# A minibinder for an Asp23/Gls24 family protein

The starting design is a 64-residue minibinder that lays its fourth strand along a strand of the target, an Asp23/Gls24 family envelope stress response protein from Actinomycetes. The structures and binding effects here, however plausible, are computed rather than measured.

Target sequence: MDAASQELTAARIAEIVSRVPGVAALDGGMFGEVATYLPHERILGVRLRDDGSVDVHVTAYRGVPLPQLAARIRRALAENVRIDVTIADIVEPG

Starting binder: DNVEIIRFRGFYIVLEPSPDGKTVMVSVYVPDEDDPKRLDLLYRKIVPAKDAEAKVEEVLKYLN

Modelled complex:
């Protein structure tokens, strides 16, 4: 997959995930290790693995049980590939 | 140095102290739905060691 295709895929995933109820933000992990790296930017919280699977990390709003939130994210992406979802932080709504 | 593992309602909560003892990494794993030998990471956060017990108590509330 070339860089332009990775950018379109990762950006679309990030946009979909950011709109899932209960998701506060995409989260790049403790060391920024969960990201799609592009020539002039990086898309935090989305990593496209070599086997075609997707790794998504988020900050969650308090209130939704974490397993339910992970399932919402997987359902919203509606992909035939493996999607790993990790909650990296929990915050109070505004 | 001592890793602590807590079983809760099918989840595995793992506490891993940093080498200097100042922080603890708190992780929650859940058994994979498709591969029973695999654990999937659901939650992970590093907290000051003094906050680790409180963080575990808080995290347990998020798993319902």
């Amino acid at each position: 997959m070339d860089a332009a295709s990775q950018e379109l895929t990762a950006a679309r995933i990030a946009e979909i995930v950011s709109r899932v109820p209960g998701v506060a933000a995409l989260d790049g992990g403790m060391f920024g290790e969960v990201a799609t790296y592009l020539p002039h930017e990086r898309i935090l919280g989305v990593r496209l693995r070599d086997d075609g699977s997707v790794d998504v990390h988020v900050t969650a709003y308090r209130g939704v049980p974490l397993p339910q939130l992970a399932a919402r994210i997987r359902r919203a992406l509606a992909e035939n590939v493996r999607i790993d979802v990790t909650i990296a932080d929990i915050v109070e709504p505004g | 140095d001592n890793v602590e593992i807590i079983r809760f309602r099918g989840f595995y909560i793992v506490l891993e102290p940093s080498p200097d003892g100042k922080t603890v990494m708190v992780s929650v794993y859940v058994p994979d739905e498709d591969d029973p030998k695999r654990l999937d990471l659901l939650y992970r956060k590093i907290v000051p060691a003094k906050d680790a017990e409180a963080k575990v108590e808080e995290v347990l509330k998020y798993l319902n």

Binder Leu42 and Arg44 form backbone hydrogen bonds with target Ile87. Binder Phe11, Leu42, Tyr43 and Tyr62 cover a hydrophobic patch made of target Leu66, Pro67, Ile87 and Ile90. Around it, salt bridges join binder Asp32 and Asp40 to target Arg82, and binder Lys45 to target Asp89. This design is the first lead.

## The central strand and the helix end

With the starting design as the baseline, changing binder Leu42 to Ile and Tyr43 to Gln lowers predicted affinity. Both original residues lie on the hydrophobic patch, and the variant cannot be docked reliably. Altered branching or the polar glutamine could be responsible.

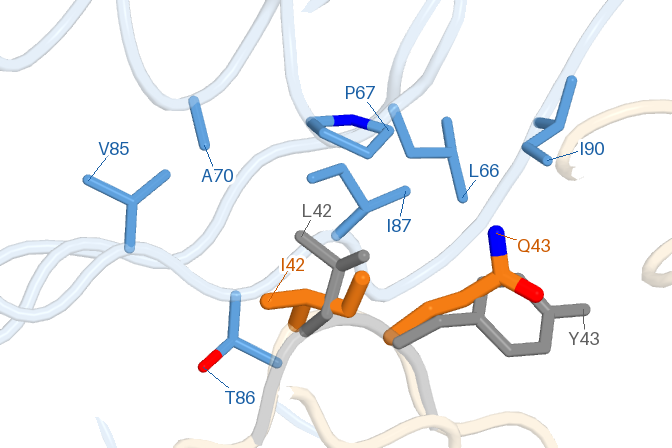
Leu42 to Ile and Tyr43 to Gln, overlaid on the earlier pose, with old side chains gray, new ones orange and target residues, including Leu66, Pro67 and Ile87, blue. The close-ups each come from a single predicted structure, whose polar contacts are dashed; a bond that most other predictions lack is treated as absent in the text.

The predicted effect of changing binder Leu63 to Lys is detrimental. This helix residue only grazes target Leu66 and Pro67, yet with lysine the binder's placement becomes uncertain. A charge may be unwelcome beside these nonpolar residues.

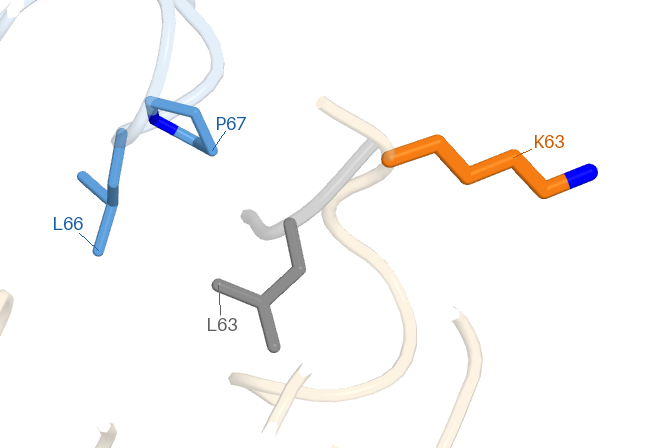
Leu63 to Lys, overlaid on the earlier pose near target Leu66 and Pro67.

After binder Lys61 changes to Glu and Tyr62 to Ser, the complex shows improved predicted binding. Lys61 has no lasting contact, whereas Glu61 forms a salt bridge with target Arg62. Ser62 gives up tyrosine's contacts with target Arg62 and Ile90 but keeps the packing and backbone hydrogen bond with Leu66. Binder Glu58 now reaches target Ile90, and binder Leu63 settles on target Pro67. Charge pairing, a closer helix fit or both may contribute. This variant becomes the current lead.

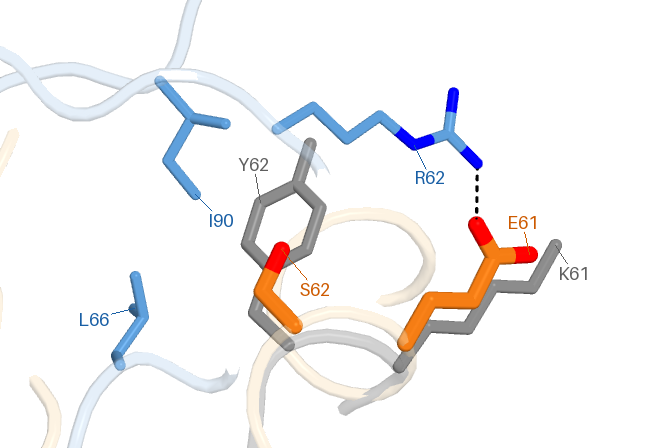
Lys61 to Glu and Tyr62 to Ser, with target Arg62, Leu66 and Ile90.

## The pairing strand and the loop before it

Against the current lead, changing binder Arg44 to Phe sharply lowers predicted affinity and leaves no dependable pose. Arg44 bonds to target Ile87 through its backbone, which phenylalanine could also do, so the contacts do not explain the loss.

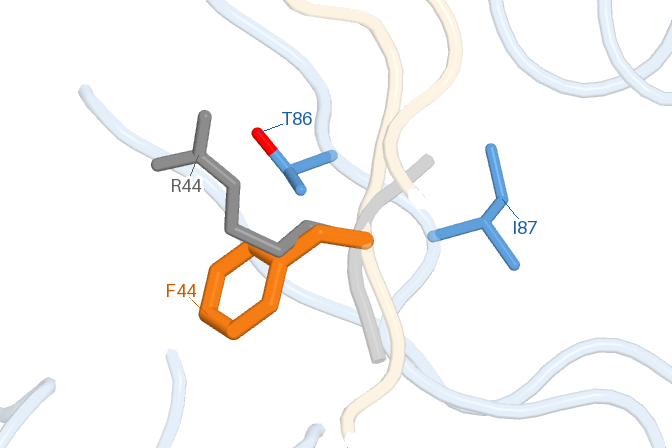
Arg44 to Phe, overlaid on the earlier pose near target Thr86 and Ile87.

Changing binder Arg38 to Asn is strongly detrimental to modelled binding. This loop arginine sits near the like charge of target Arg82, so a neutral residue might seem helpful. Instead the binding arrangement becomes uncertain, for no reason evident in the contacts.

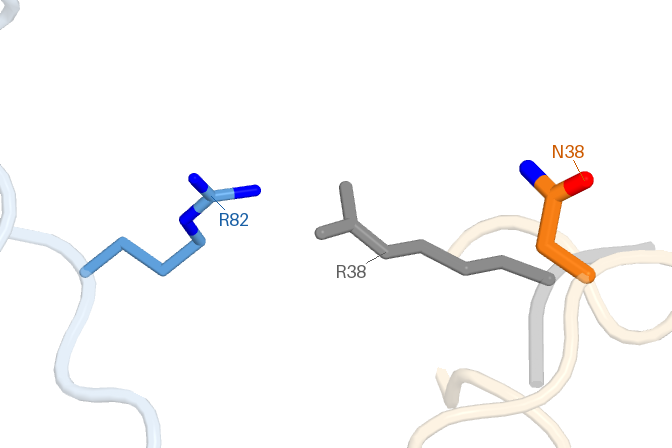
Arg38 to Asn, with target Arg82.

After binder Leu42 changes to Asn, predicted binding is greatly impaired. Leucine rests on target Leu66 and Pro67, while the variant has no clear placement. A polar amide probably makes a poor cover for that greasy surface.

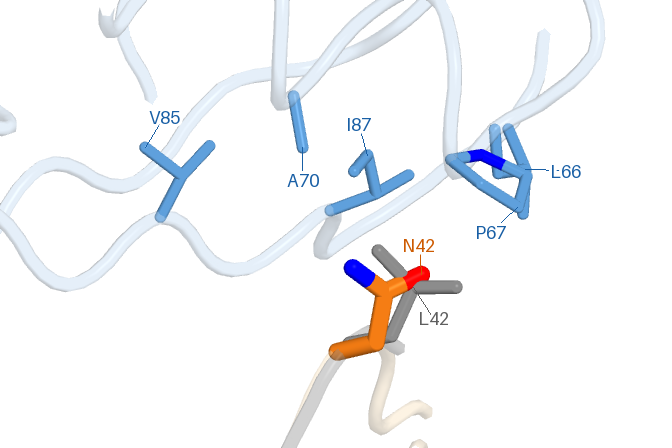
Leu42 to Asn, overlaid on the earlier pose near target Leu66, Pro67 and Ile87.

Relative to the current lead, changing binder Leu42 to Lys greatly lowers expected affinity, again without a reliable pose. Despite its long hydrocarbon stem, lysine carries a charge that is likely costly to bury against target Leu66 and Pro67.

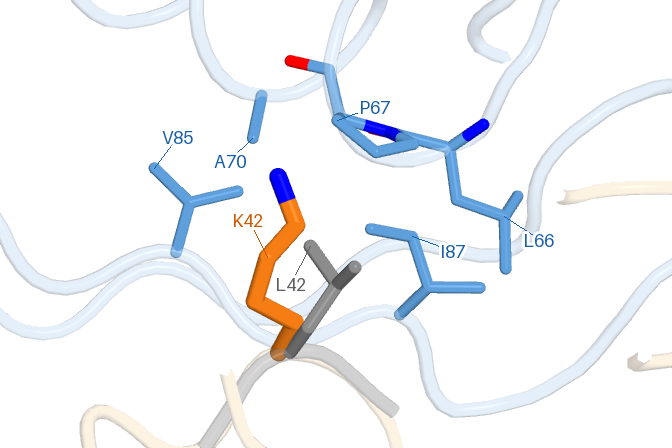
Leu42 to Lys, overlaid on the earlier pose near target Leu66, Pro67 and Ile87.

The computed effect of changing binder Leu41 to Ser is very unfavorable. Leucine leans on target Thr86, and the variant's docking is unresolved. Serine is probably too small and polar to replace that cross-strand packing.

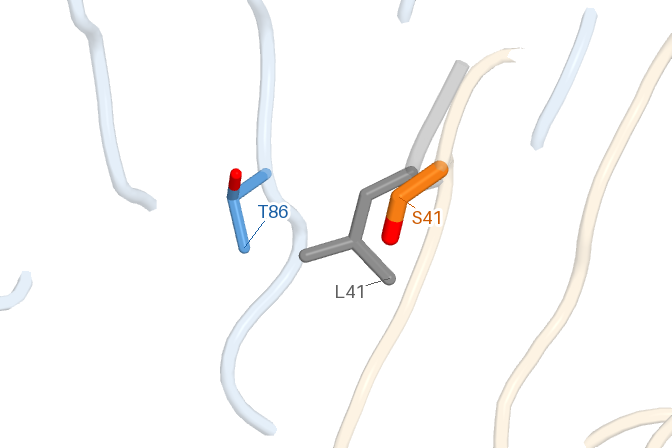
Leu41 to Ser, with target Thr86.

With binder Leu41 changed to Tyr and Leu42 to His, modelled binding is much weaker and the pose doubtful. Rings with polar groups replace the leucines that meet target Thr86, Leu66 and Pro67, and either may fit poorly.

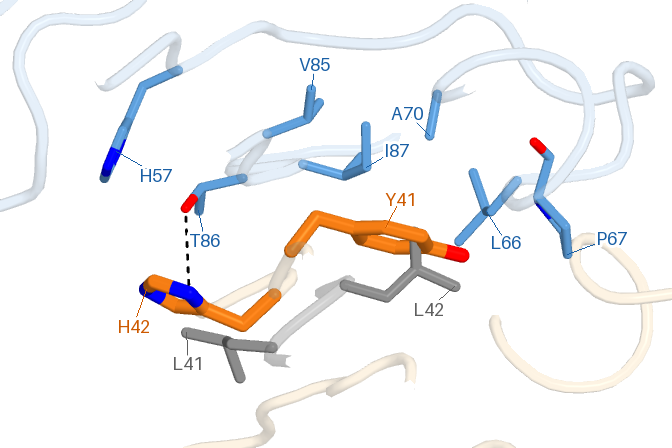
Leu41 to Tyr and Leu42 to His, with target His57, Leu66, Pro67 and Thr86.

Compared with the current lead, changing binder Leu41 to Phe lowers predicted affinity steeply, and no trustworthy arrangement emerges. Since phenylalanine is also hydrophobic, the site beside target Thr86 seems to depend on leucine's size and shape.

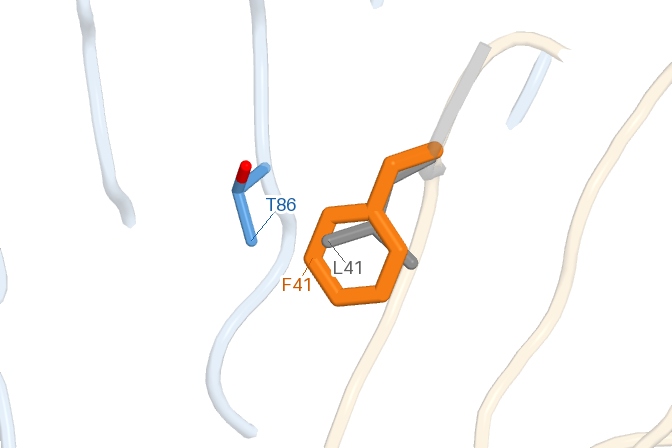
Leu41 to Phe, with target Thr86.

Changing binder Lys45 to Tyr is highly detrimental to predicted binding. Lysine lies against target Asp89 and forms a salt bridge with it. Tyrosine cannot supply that charge, which may be why the variant lacks a well-defined pose.

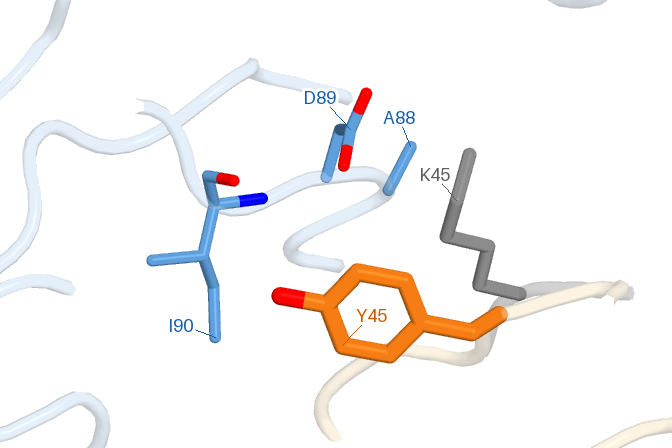
Lys45 to Tyr, overlaid on the earlier pose near target Ala88, Asp89 and Ile90.

After binder Tyr43 changes to Ala, computed binding is severely impaired and the placement uncertain. The ring spans target Leu66, Ile87 and Ile90, and a methyl group would likely leave much of that patch uncovered.

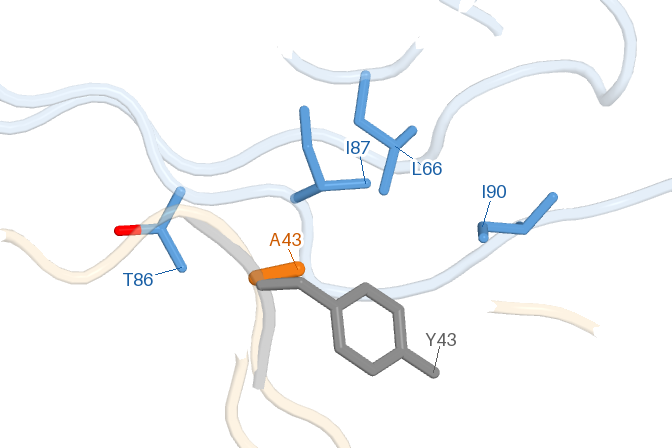
Tyr43 to Ala, with target Leu66, Ile87 and Ile90.

With the current lead as the baseline, changing binder Arg38 to Asp lowers predicted affinity. Although opposite in charge to target Arg82, aspartate makes no persistent target contact, and binder Leu63 loses its packing on target Pro67. Reversing a charge does not guarantee a salt bridge.

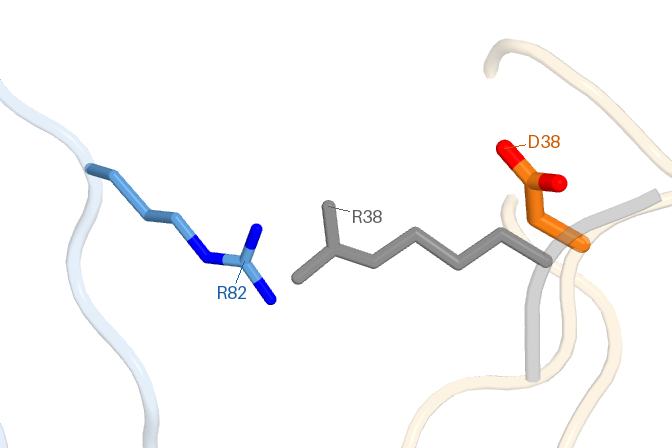
Arg38 to Asp, with target Arg82.

The modelled effect of changing binder Leu41 to Phe and Leu42 to Tyr is strongly detrimental, with no credible docking. The rings may crowd target Thr86, Leu66 and Pro67, where the leucines pack. Phe41 alone already causes a large predicted loss, so the part played by Tyr42 is unknown.

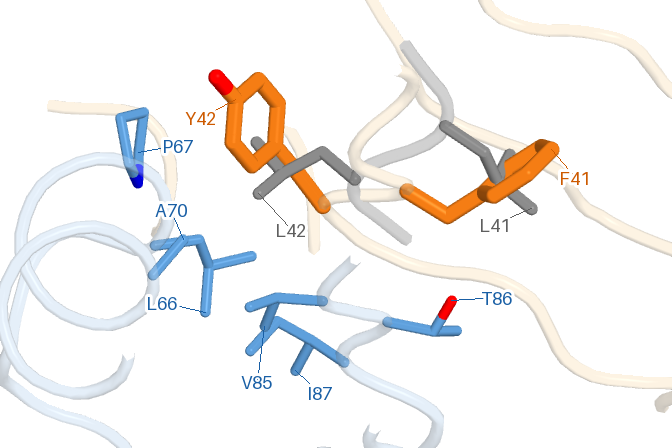
Leu41 to Phe and Leu42 to Tyr, with target Leu66, Pro67 and Thr86.

## The helix face and the interface rim

After binder Glu58 changes to Leu, the complex shows improved predicted binding. Glutamate touches target Ile90, while leucine packs against both Ile90 and Arg62. A nonpolar side chain plausibly suits isoleucine and the hydrocarbon part of arginine better than a carboxylate does. The change joins Glu61 and Ser62 in the current lead.

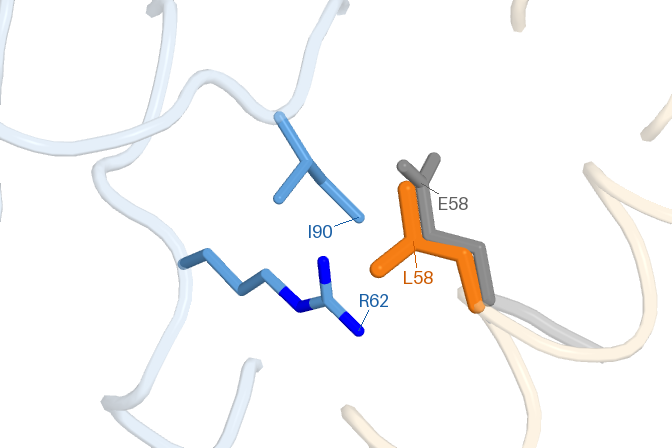
Glu58 to Leu, with target Arg62 and Ile90.

Against this lead, changing binder Arg38 to Lys and Asn64 to Arg lowers expected affinity. Arg38 here packs against target Arg82 despite their like charges, whereas lysine holds no stable contact. Binder position 64 only brushes target Pro65 with either residue. The contacts differ at position 38, but neither change is tested alone.

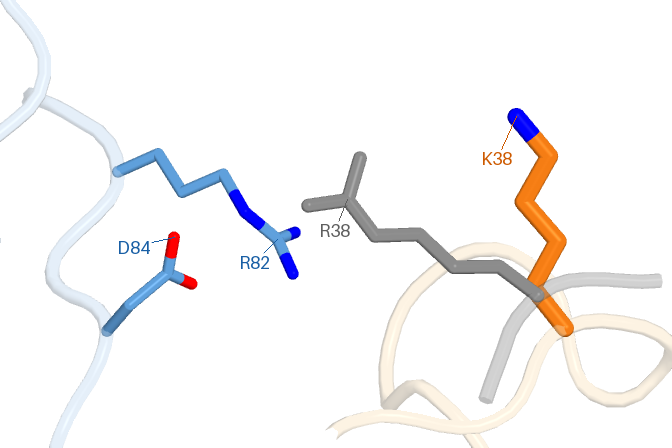
Arg38 to Lys, with target Arg82 and Asp84.

## The strand opposite target Ile87

The predicted effect of changing binder Arg44 to His is about neutral. The backbone hydrogen bond to target Ile87 persists, and binder Leu41 gains a backbone hydrogen bond to target Thr86. Arginine itself therefore seems unnecessary for strand pairing, although the current lead keeps it.

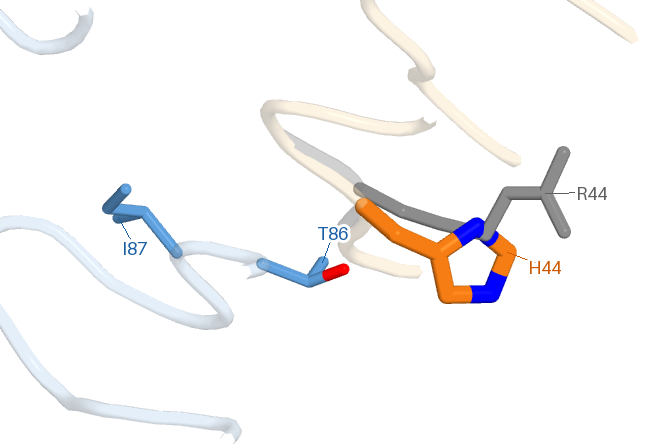
Arg44 to His, with target Thr86 and Ile87.

After binder Tyr43 changes to Phe, modelled binding improves. The ring still covers target Leu66, Ile87 and Ile90 and now also meets Asp89. Binder Lys55 gains a salt bridge with that aspartate, while binder Arg38 stops packing against target Arg82. Removing the hydroxyl may let the ring sit more snugly, and the change is kept.

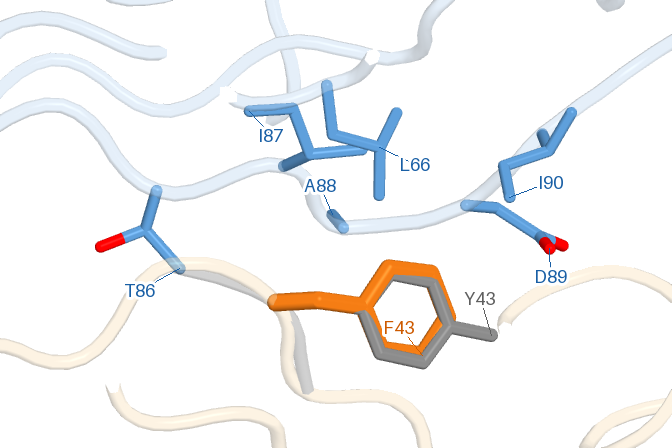
Tyr43 to Phe, with target Leu66, Ile87, Asp89 and Ile90.

## The whole interface

The best design combines Tyr43 to Phe, Glu58 to Leu, Lys61 to Glu and Tyr62 to Ser. It is predicted to bind far better than the starting design, and its interface is modelled with confidence.

Final binder: DNVEIIRFRGFYIVLEPSPDGKTVMVSVYVPDEDDPKRLDLLFRKIVPAKDAEAKVELVLESLN

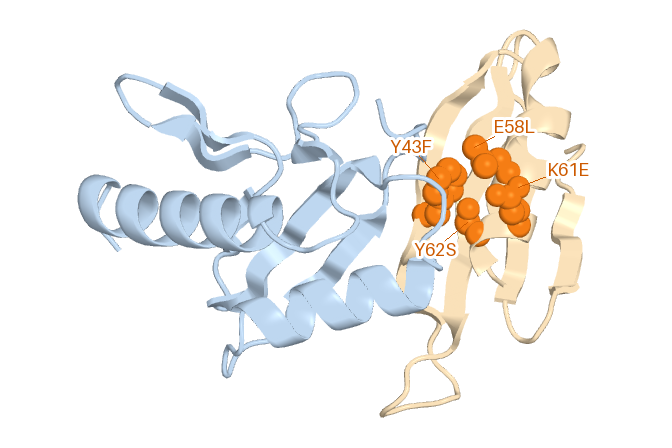
The final complex, with the target pale blue, the binder pale orange and side chains that differ from the start as orange spheres.

The predictions favor a binder strand that pairs with target Ile87 through the backbone of positions 42 and 44. Its preferred side chains are leucine at 41 against target Thr86, leucine at 42 against Leu66 and Pro67, and phenylalanine at 43 over Leu66, Ile87 and Ile90. On the binder helix, leucines at 58 and 63 extend this nonpolar cover, and Glu61, facing target Arg62, is favored together with a small serine at 62. Complementary charges line the edges, with binder Lys45 and Lys55 meeting target Asp89, and binder Asp32 and Asp40 meeting target Arg82.

On the binder, the predictions argue against polar or charged residues at 42, serine or aromatic rings at 41, losing the ring at 43, phenylalanine at 44, tyrosine at 45 and lysine at 63. They also favor keeping Arg38 despite the like charge nearby, since every variant that replaces it is predicted to bind less well.